# Designing a minibinder for a DUF4926 domain

The target is a DUF4926 domain-containing protein from Eubacteriales.

Target sequence: MLKLFDTVTLKNDDPETGVKAGTEGTIVDVLGNGKAFTVEFFDEDGNTIEASLYTEYTPAQLQKVETALTLT

Starting minibinder: MSRRERRRRKVLELLSAMLNALRGFRAEVEESEDYIELTVRNPDSGREVGRLRIPLDSDDPDSIPLYEPEDPSPEERRAMNLMRRFKRVVQ

The predicted pose of the binder on its target:
């Protein structure tokens, strides 16, 4: 289940926001008890893609990036 | 549980989640009776790229401003923006 501050990537290009598939973002709001999310996506310069803050993303549009490290 | 204890718990839970998003940066957390302070550093240069003190006896977001370095790299800018978001979330 996705939660606040999970790192995700966008599965498919979103032409409304200009965010491309594979772009990484961070969940910054959880809506409808996890039915939708606000995701803050960043451009190549580290700036927030502001349009993403006004778009609701569903779990089907997002791929969670696991942050666990393998230690040997 | 007191209001101060509830706020400490909420802040620490959110901070734990946010630290995963700050991958690649060193995060230092200081806890005191009256506040929790987060300092974020670029581990390669030692540069402090963010500092946020969160008071436990107030929800006032103006208590401690976020430190903002000059001329951040793209990675540093992303971390700064995440810290700005975190500041708003803990309100």
């Amino acid at each position: 289940m996705l939660k606040l501050f999970d790192t995700v990537t966008l599965k498919n290009d979103d032409p409304e926001t200009g965010v491309k598939a594979g772009t990484e973002g961070t969940i910054v709001d959880v809506l409808g008890n996890g039915k939708a999310f606000t995701v803050e996506f960043f451009d190549e310069d580290g700036n927030t893609i502001e349009a993403s803050l006004y778009t609701e993303y569903t779990p089907a549009q997002l791929q969670k990036v696991e942050t666990a490290l393998t230690l040997t | 549980m007191s209001r101060r204890e509830r706020r400490r718990r909420k802040v620490l839970e959110l901070l734990s989640a946010m630290l995963n998003a700050l991958r690649g940066f060193r995060a230092e957390v200081e806890e005191s009776e009256d506040y929790i302070e987060l300092t974020v550093r670029n581990p390669d240069s030692g540069r402090e790229v963010g500092r946020l003190r969160i008071p436990l006896d107030s929800d006032d977001p103006d208590s401690i401003p976020l430190y903002e370095p000059e001329d951040p790299s793209p990675e540093e800018r992303r971390a700064m923006n995440l810290m700005r978001r975190f500041k708003r979330v803990v309100q």

The structures and effects described here come from a computational model and are plausible predictions that no experiment has checked.

## 1. M18A and R78K

Together, M18A and R78K are predicted to be harmful relative to the starting design. In the binder's first helix, A18 still touches target F5, though with less nonpolar surface than methionine offers. In the second helix, K78 keeps arginine's contact with target F42 and adds G46, while binder R77 gains a hydrogen bond to target N47. These contacts do not explain the decline, and neither edit is kept.

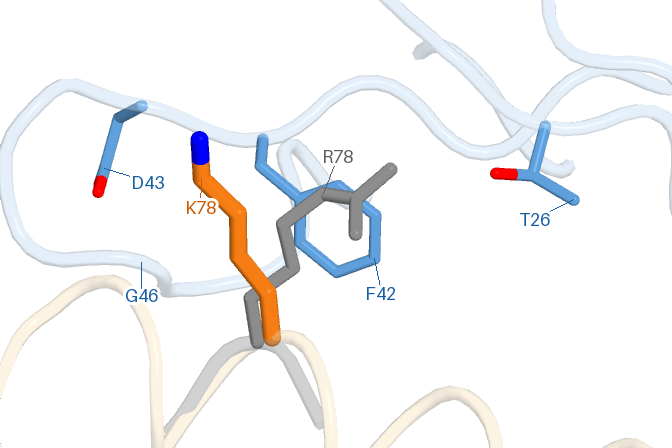
R78K beside target T26, F42, D43 and G46, with the old side chain in gray, the new one in orange and target residues in blue. Throughout, dashed lines are the polar contacts of just the one model drawn; the discussion ignores those that don't recur across predictions.

## 2. R78N and V89W

This variant, R78N with V89W, is predicted to be very harmful. The model can no longer place the binder reliably. Originally, binder R78 lies against target F42, and V89, late in the second helix, against target F5. Asparagine may be too short to cover the first ring, or tryptophan too bulky beside the second.

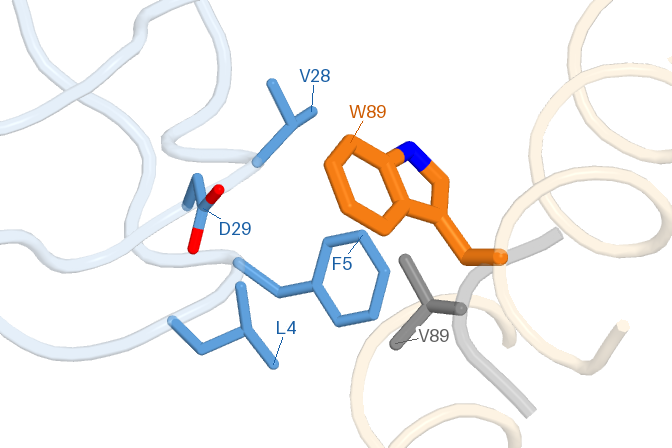
V89W with target L4, F5, V28 and D29.

## 3. L82R and F86Q

Combining L82R and F86Q is predicted to be severely harmful, leaving the binding arrangement uncertain. These positions sit a turn apart on the second helix, where L82 meets target T26 and F42, and F86 meets target F5. Charged and polar replacements probably suit this largely hydrophobic surface poorly.

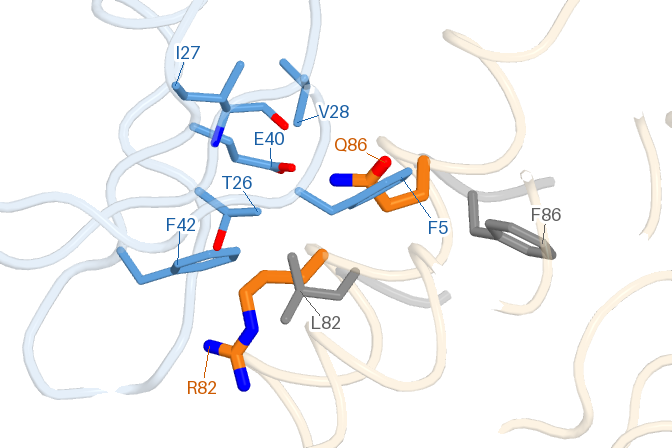
L82R and F86Q laid onto the earlier design's pose, with target F5, T26, I27, V28, E40 and F42.

## 4. A17G and P61E

The pair A17G and P61E is predicted to be helpful. Binder A17 rests against target F5, whereas glycine only grazes it. Nearby, binder L14 gains contact with target L4, while binder R77 loses contact with target N47. Removing the methyl group may let the first helix settle differently, but the benefit could also come from loop position 61, although neither residue there consistently touches the target. Both edits enter the best design so far.

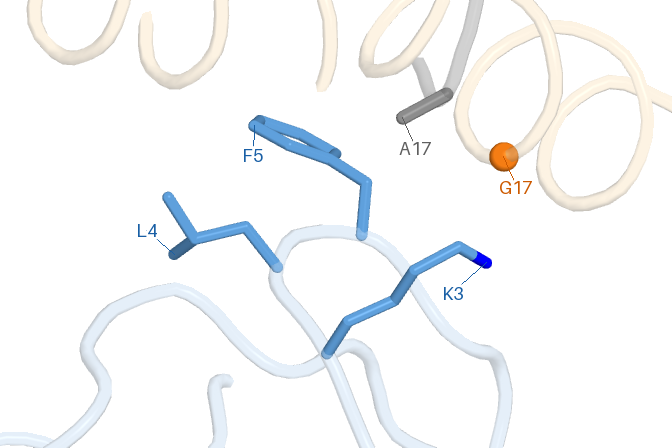
A17G with target K3, L4 and F5.

## 5. N81A and F86I

Against the new best design, N81A with F86I is predicted to be very harmful. Binder A81 still touches target F42 but lacks the amide through which asparagine hydrogen-bonds to the backbone of target G46. I86 still meets target F5, yet binder V89 loses that ring and binder L14 loses target L4. Both the missing bond and the altered hydrophobic fit are plausible causes.

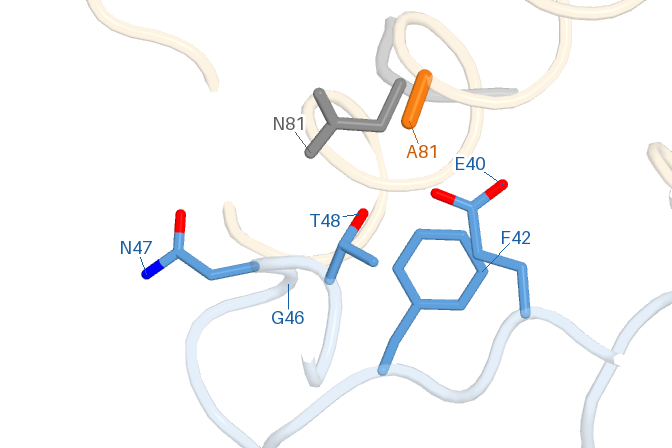
N81A with target E40, F42, G46, N47 and T48.

## 6. R77L and R78E

R77L and R78E together are predicted to be strongly harmful, and no dependable complex emerges. Binder R77 normally hydrogen-bonds to the backbone of target D45 and lies against G46, while R78 covers target F42. A leucine side chain cannot make that bond, and glutamate brings negative charge toward an acidic target loop, which may add repulsion.

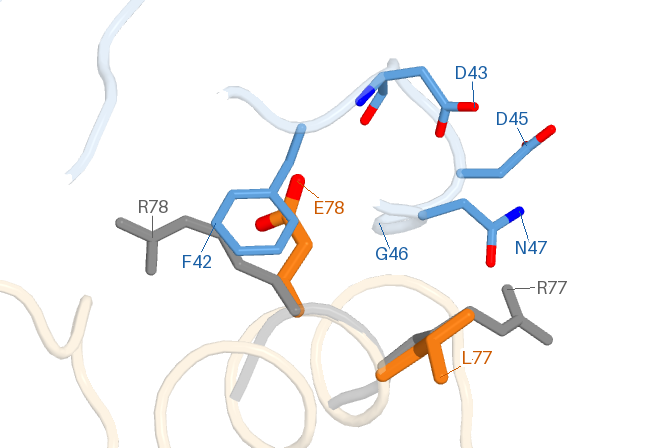
R77L and R78E laid onto the earlier design's pose, with target F42, D43, D45, G46 and N47.

## 7. P74V and R78Y

The variant carrying P74V and R78Y is predicted to be very harmful. Binder V74 touches target D45 as proline does, and Y78 retains target F42, so the contacts offer no explanation. Proline may help shape the start of the second helix, or arginine's charge may matter near the acidic loop.

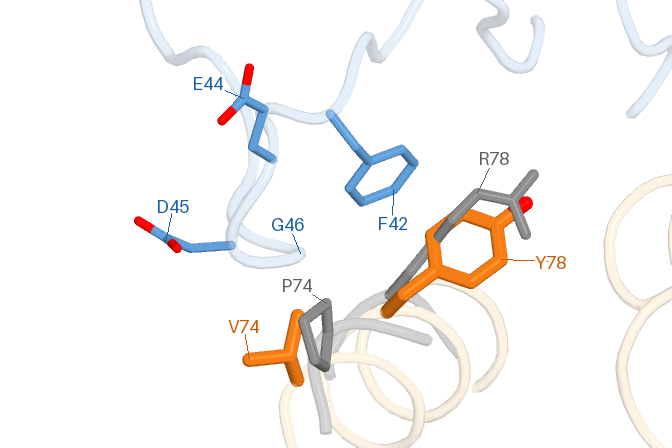
P74V and R78Y with target F42, E44, D45 and G46.

## 8. P74I and F86L

Pairing P74I with F86L is predicted to be highly harmful. Binder I74 keeps target D45 and adds G46, and L86 stays against target F5. Between them, however, binder R77 loses target G46, N81 loses its hydrogen bond to that glycine's backbone, and L82 loses target F42. New contacts elsewhere, including binder L14 and R85 with target F5, apparently cannot make up for the looser fit along the second helix.

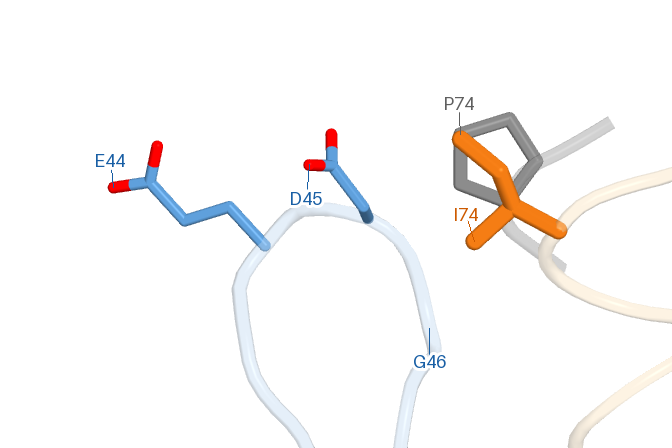
P74I with target E44, D45 and G46.

## 9. G17F and R77Y

G17F with R77Y is predicted to be very harmful, and the model finds no convincing placement for the binder. Phenylalanine may crowd target F5, which binder G17 only brushes. Tyrosine, rigid and uncharged, may be unable to reproduce binder R77's bond to the backbone of target D45.

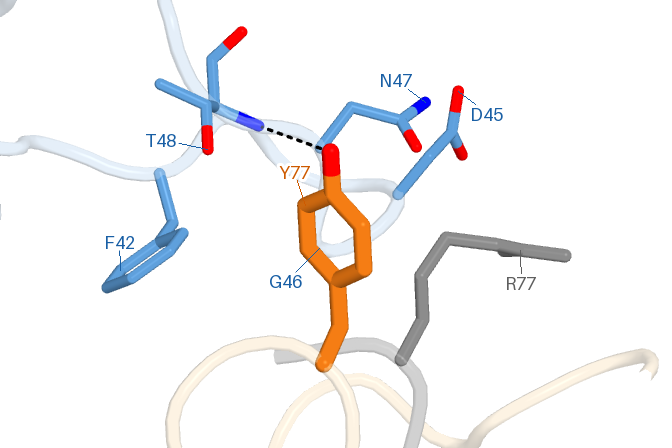
R77Y with target F42, D45, G46, N47 and T48.

## 10. L14Y and R77Q

The edits L14Y and R77Q are jointly predicted to be severely harmful. Binder Y14 adds target K3 to leucine's contact with L4, but Q77 has no lasting hold on the target. The binder moves: R78 gains a salt bridge to target E40, while R23 loses its bridge to target E24, P74 leaves target D45 and N81 leaves target F42. Glutamine may be too short to anchor the loop, though the larger tyrosine could also drive the movement.

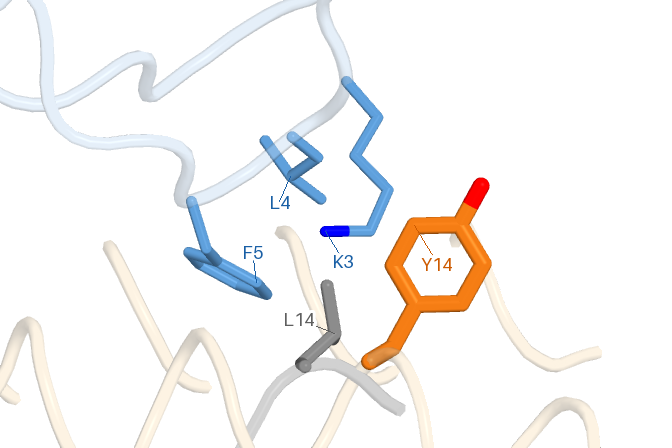
L14Y with target K3, L4 and F5.

## 11. P74E and R78F

Introducing P74E and R78F is predicted to be very harmful. Binder E74 loses proline's contact with target D45, perhaps through charge repulsion, and F78 meets target L53 instead of F42. In this displaced arrangement, binder R77 releases target D45 and G46, and binder N81 also comes away from target F42.

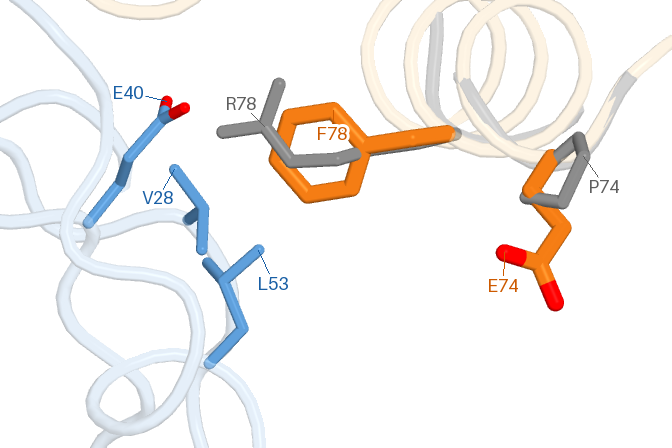
P74E and R78F, with the old binder laid onto the new pose and target V28, E40 and L53 drawn.

## 12. P74R and R78W

P74R combined with R78W is predicted to be strongly harmful, with the binder's position left unresolved. The edits replace the proline beside target D45 and the arginine against target F42. Although the net charge is unchanged, moving arginine a turn earlier does not preserve the interface, which suggests that shape and placement matter too.

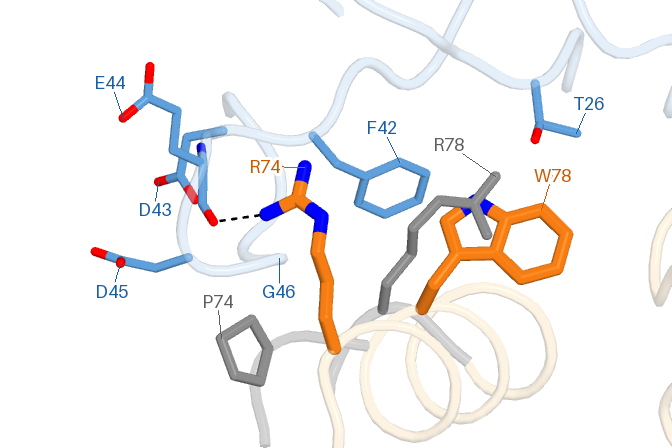
P74R and R78W with target T26, F42, D43, E44, D45 and G46.

## 13. R78L and L82P

The variant with R78L and L82P is predicted to be very harmful and yields no trustworthy bound structure. Both original binder residues touch target F42, and L82 also meets target T26. Proline within a helix breaks backbone hydrogen bonding, making L82P a likely cause, though losing R78 may contribute.

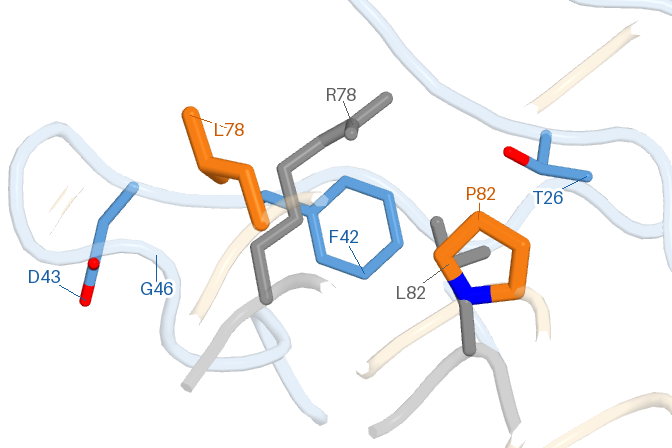
R78L and L82P with target T26, F42, D43 and G46.

## 14. S16E and M18L

Together, S16E and M18L are predicted to be helpful. Binder L18 keeps methionine's contact with target F5, and binder R85 trades target L53 for that same ring. Leucine is less flexible and may give F5 a better-defined surface. Neither serine nor glutamate at binder position 16 regularly meets the target, but glutamate could stabilize the first helix. Their shares cannot be separated, and both join the best design so far.

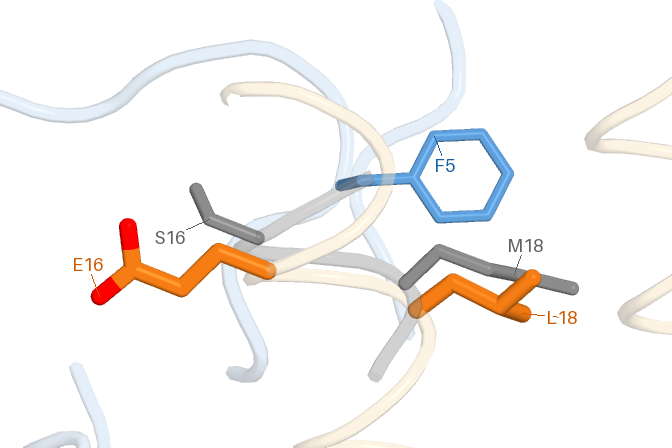
S16E and M18L with target F5.

## 15. S32A and R88E

S32A with R88E is predicted to be harmless, performing about as well as the best design so far. Neither binder position, 32 in a loop or 88 in the second helix, holds a contact with the target before or after. That probably explains why even a charge reversal is tolerated. The edits are not carried forward.

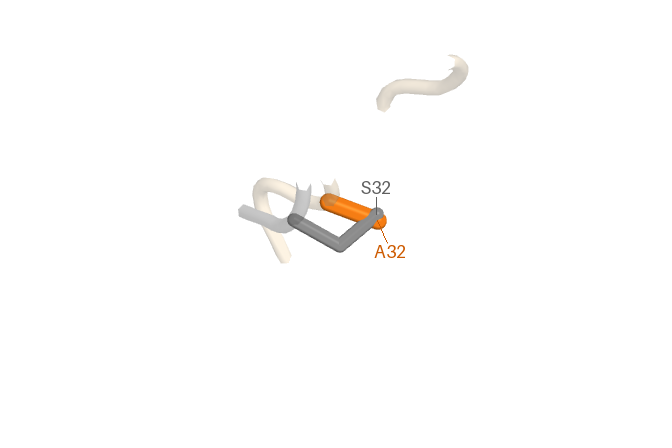
S32A, with no target residue close enough to be drawn.

## 16. N20E and R23S

The combination of N20E and R23S is predicted to be harmful. Binder N20 hydrogen-bonds to target T7 and lies against T67, whereas glutamate loses the bond and only skims T67. In the following binder loop, serine gives up R23's salt bridge to target E24 and its contact with L69. These losses suggest that this polar patch supports the interface.

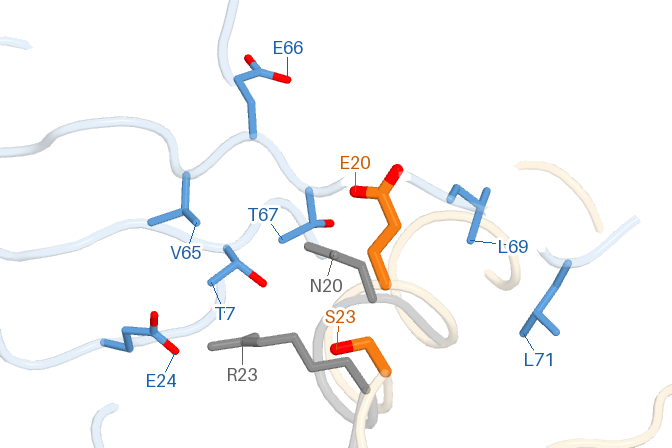
N20E and R23S with target T7, E24, V65, E66, T67, L69 and L71.

## The final design

Variant 14 is the best overall, carrying S16E, A17G, M18L and P61E. It is predicted to be far better than the start, and its interface is modelled with confidence.

Final sequence: MSRRERRRRKVLELLEGLLNALRGFRAEVEESEDYIELTVRNPDSGREVGRLRIPLDSDDEDSIPLYEPEDPSPEERRAMNLMRRFKRVVQ

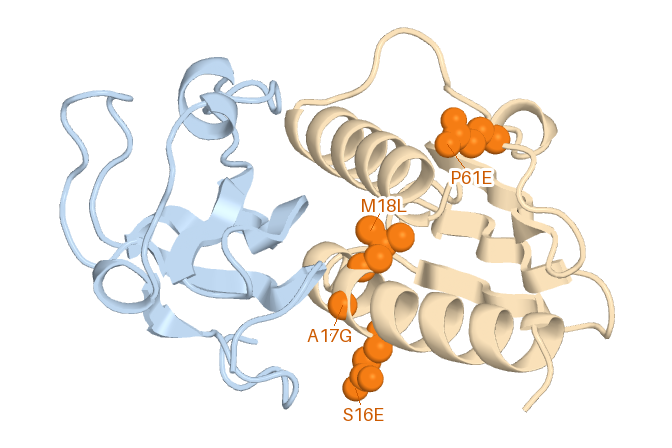
The final complex, with the target in pale blue, the binder in pale orange and side chains that differ from the start as orange spheres.

## What this target wants

The predictions favor hydrophobic cover for target F5 and F42, flanked by well-placed polar groups. Because every variant changes two residues, preferences at single positions remain inferences.

Target F5 is surrounded by binder L18, F86, V89 and the long side chain of R85, with L14 against neighboring target L4. The favored combination has leucine at 18, phenylalanine at 86 and very little bulk at 17. Target F42 is covered by binder R78, N81 and L82.

Around these rings, the model favors keeping P74 at the start of the second helix, and R77 and N81 to hydrogen-bond to the backbone of target D45 and G46. Binder R85 and R23 supply positive charge for target E40 and E24, and N20 bonds to target T7.

Avoid polar residues or proline in the hydrophobic center, and be wary of replacing binder P74, R77, R78 or F86: every variant that does so is predicted to be harmful, even when the replacement keeps the same contact. Both predicted gains combine a modest edit beside target F5 with a glutamate at a position that makes no regular contact with the target.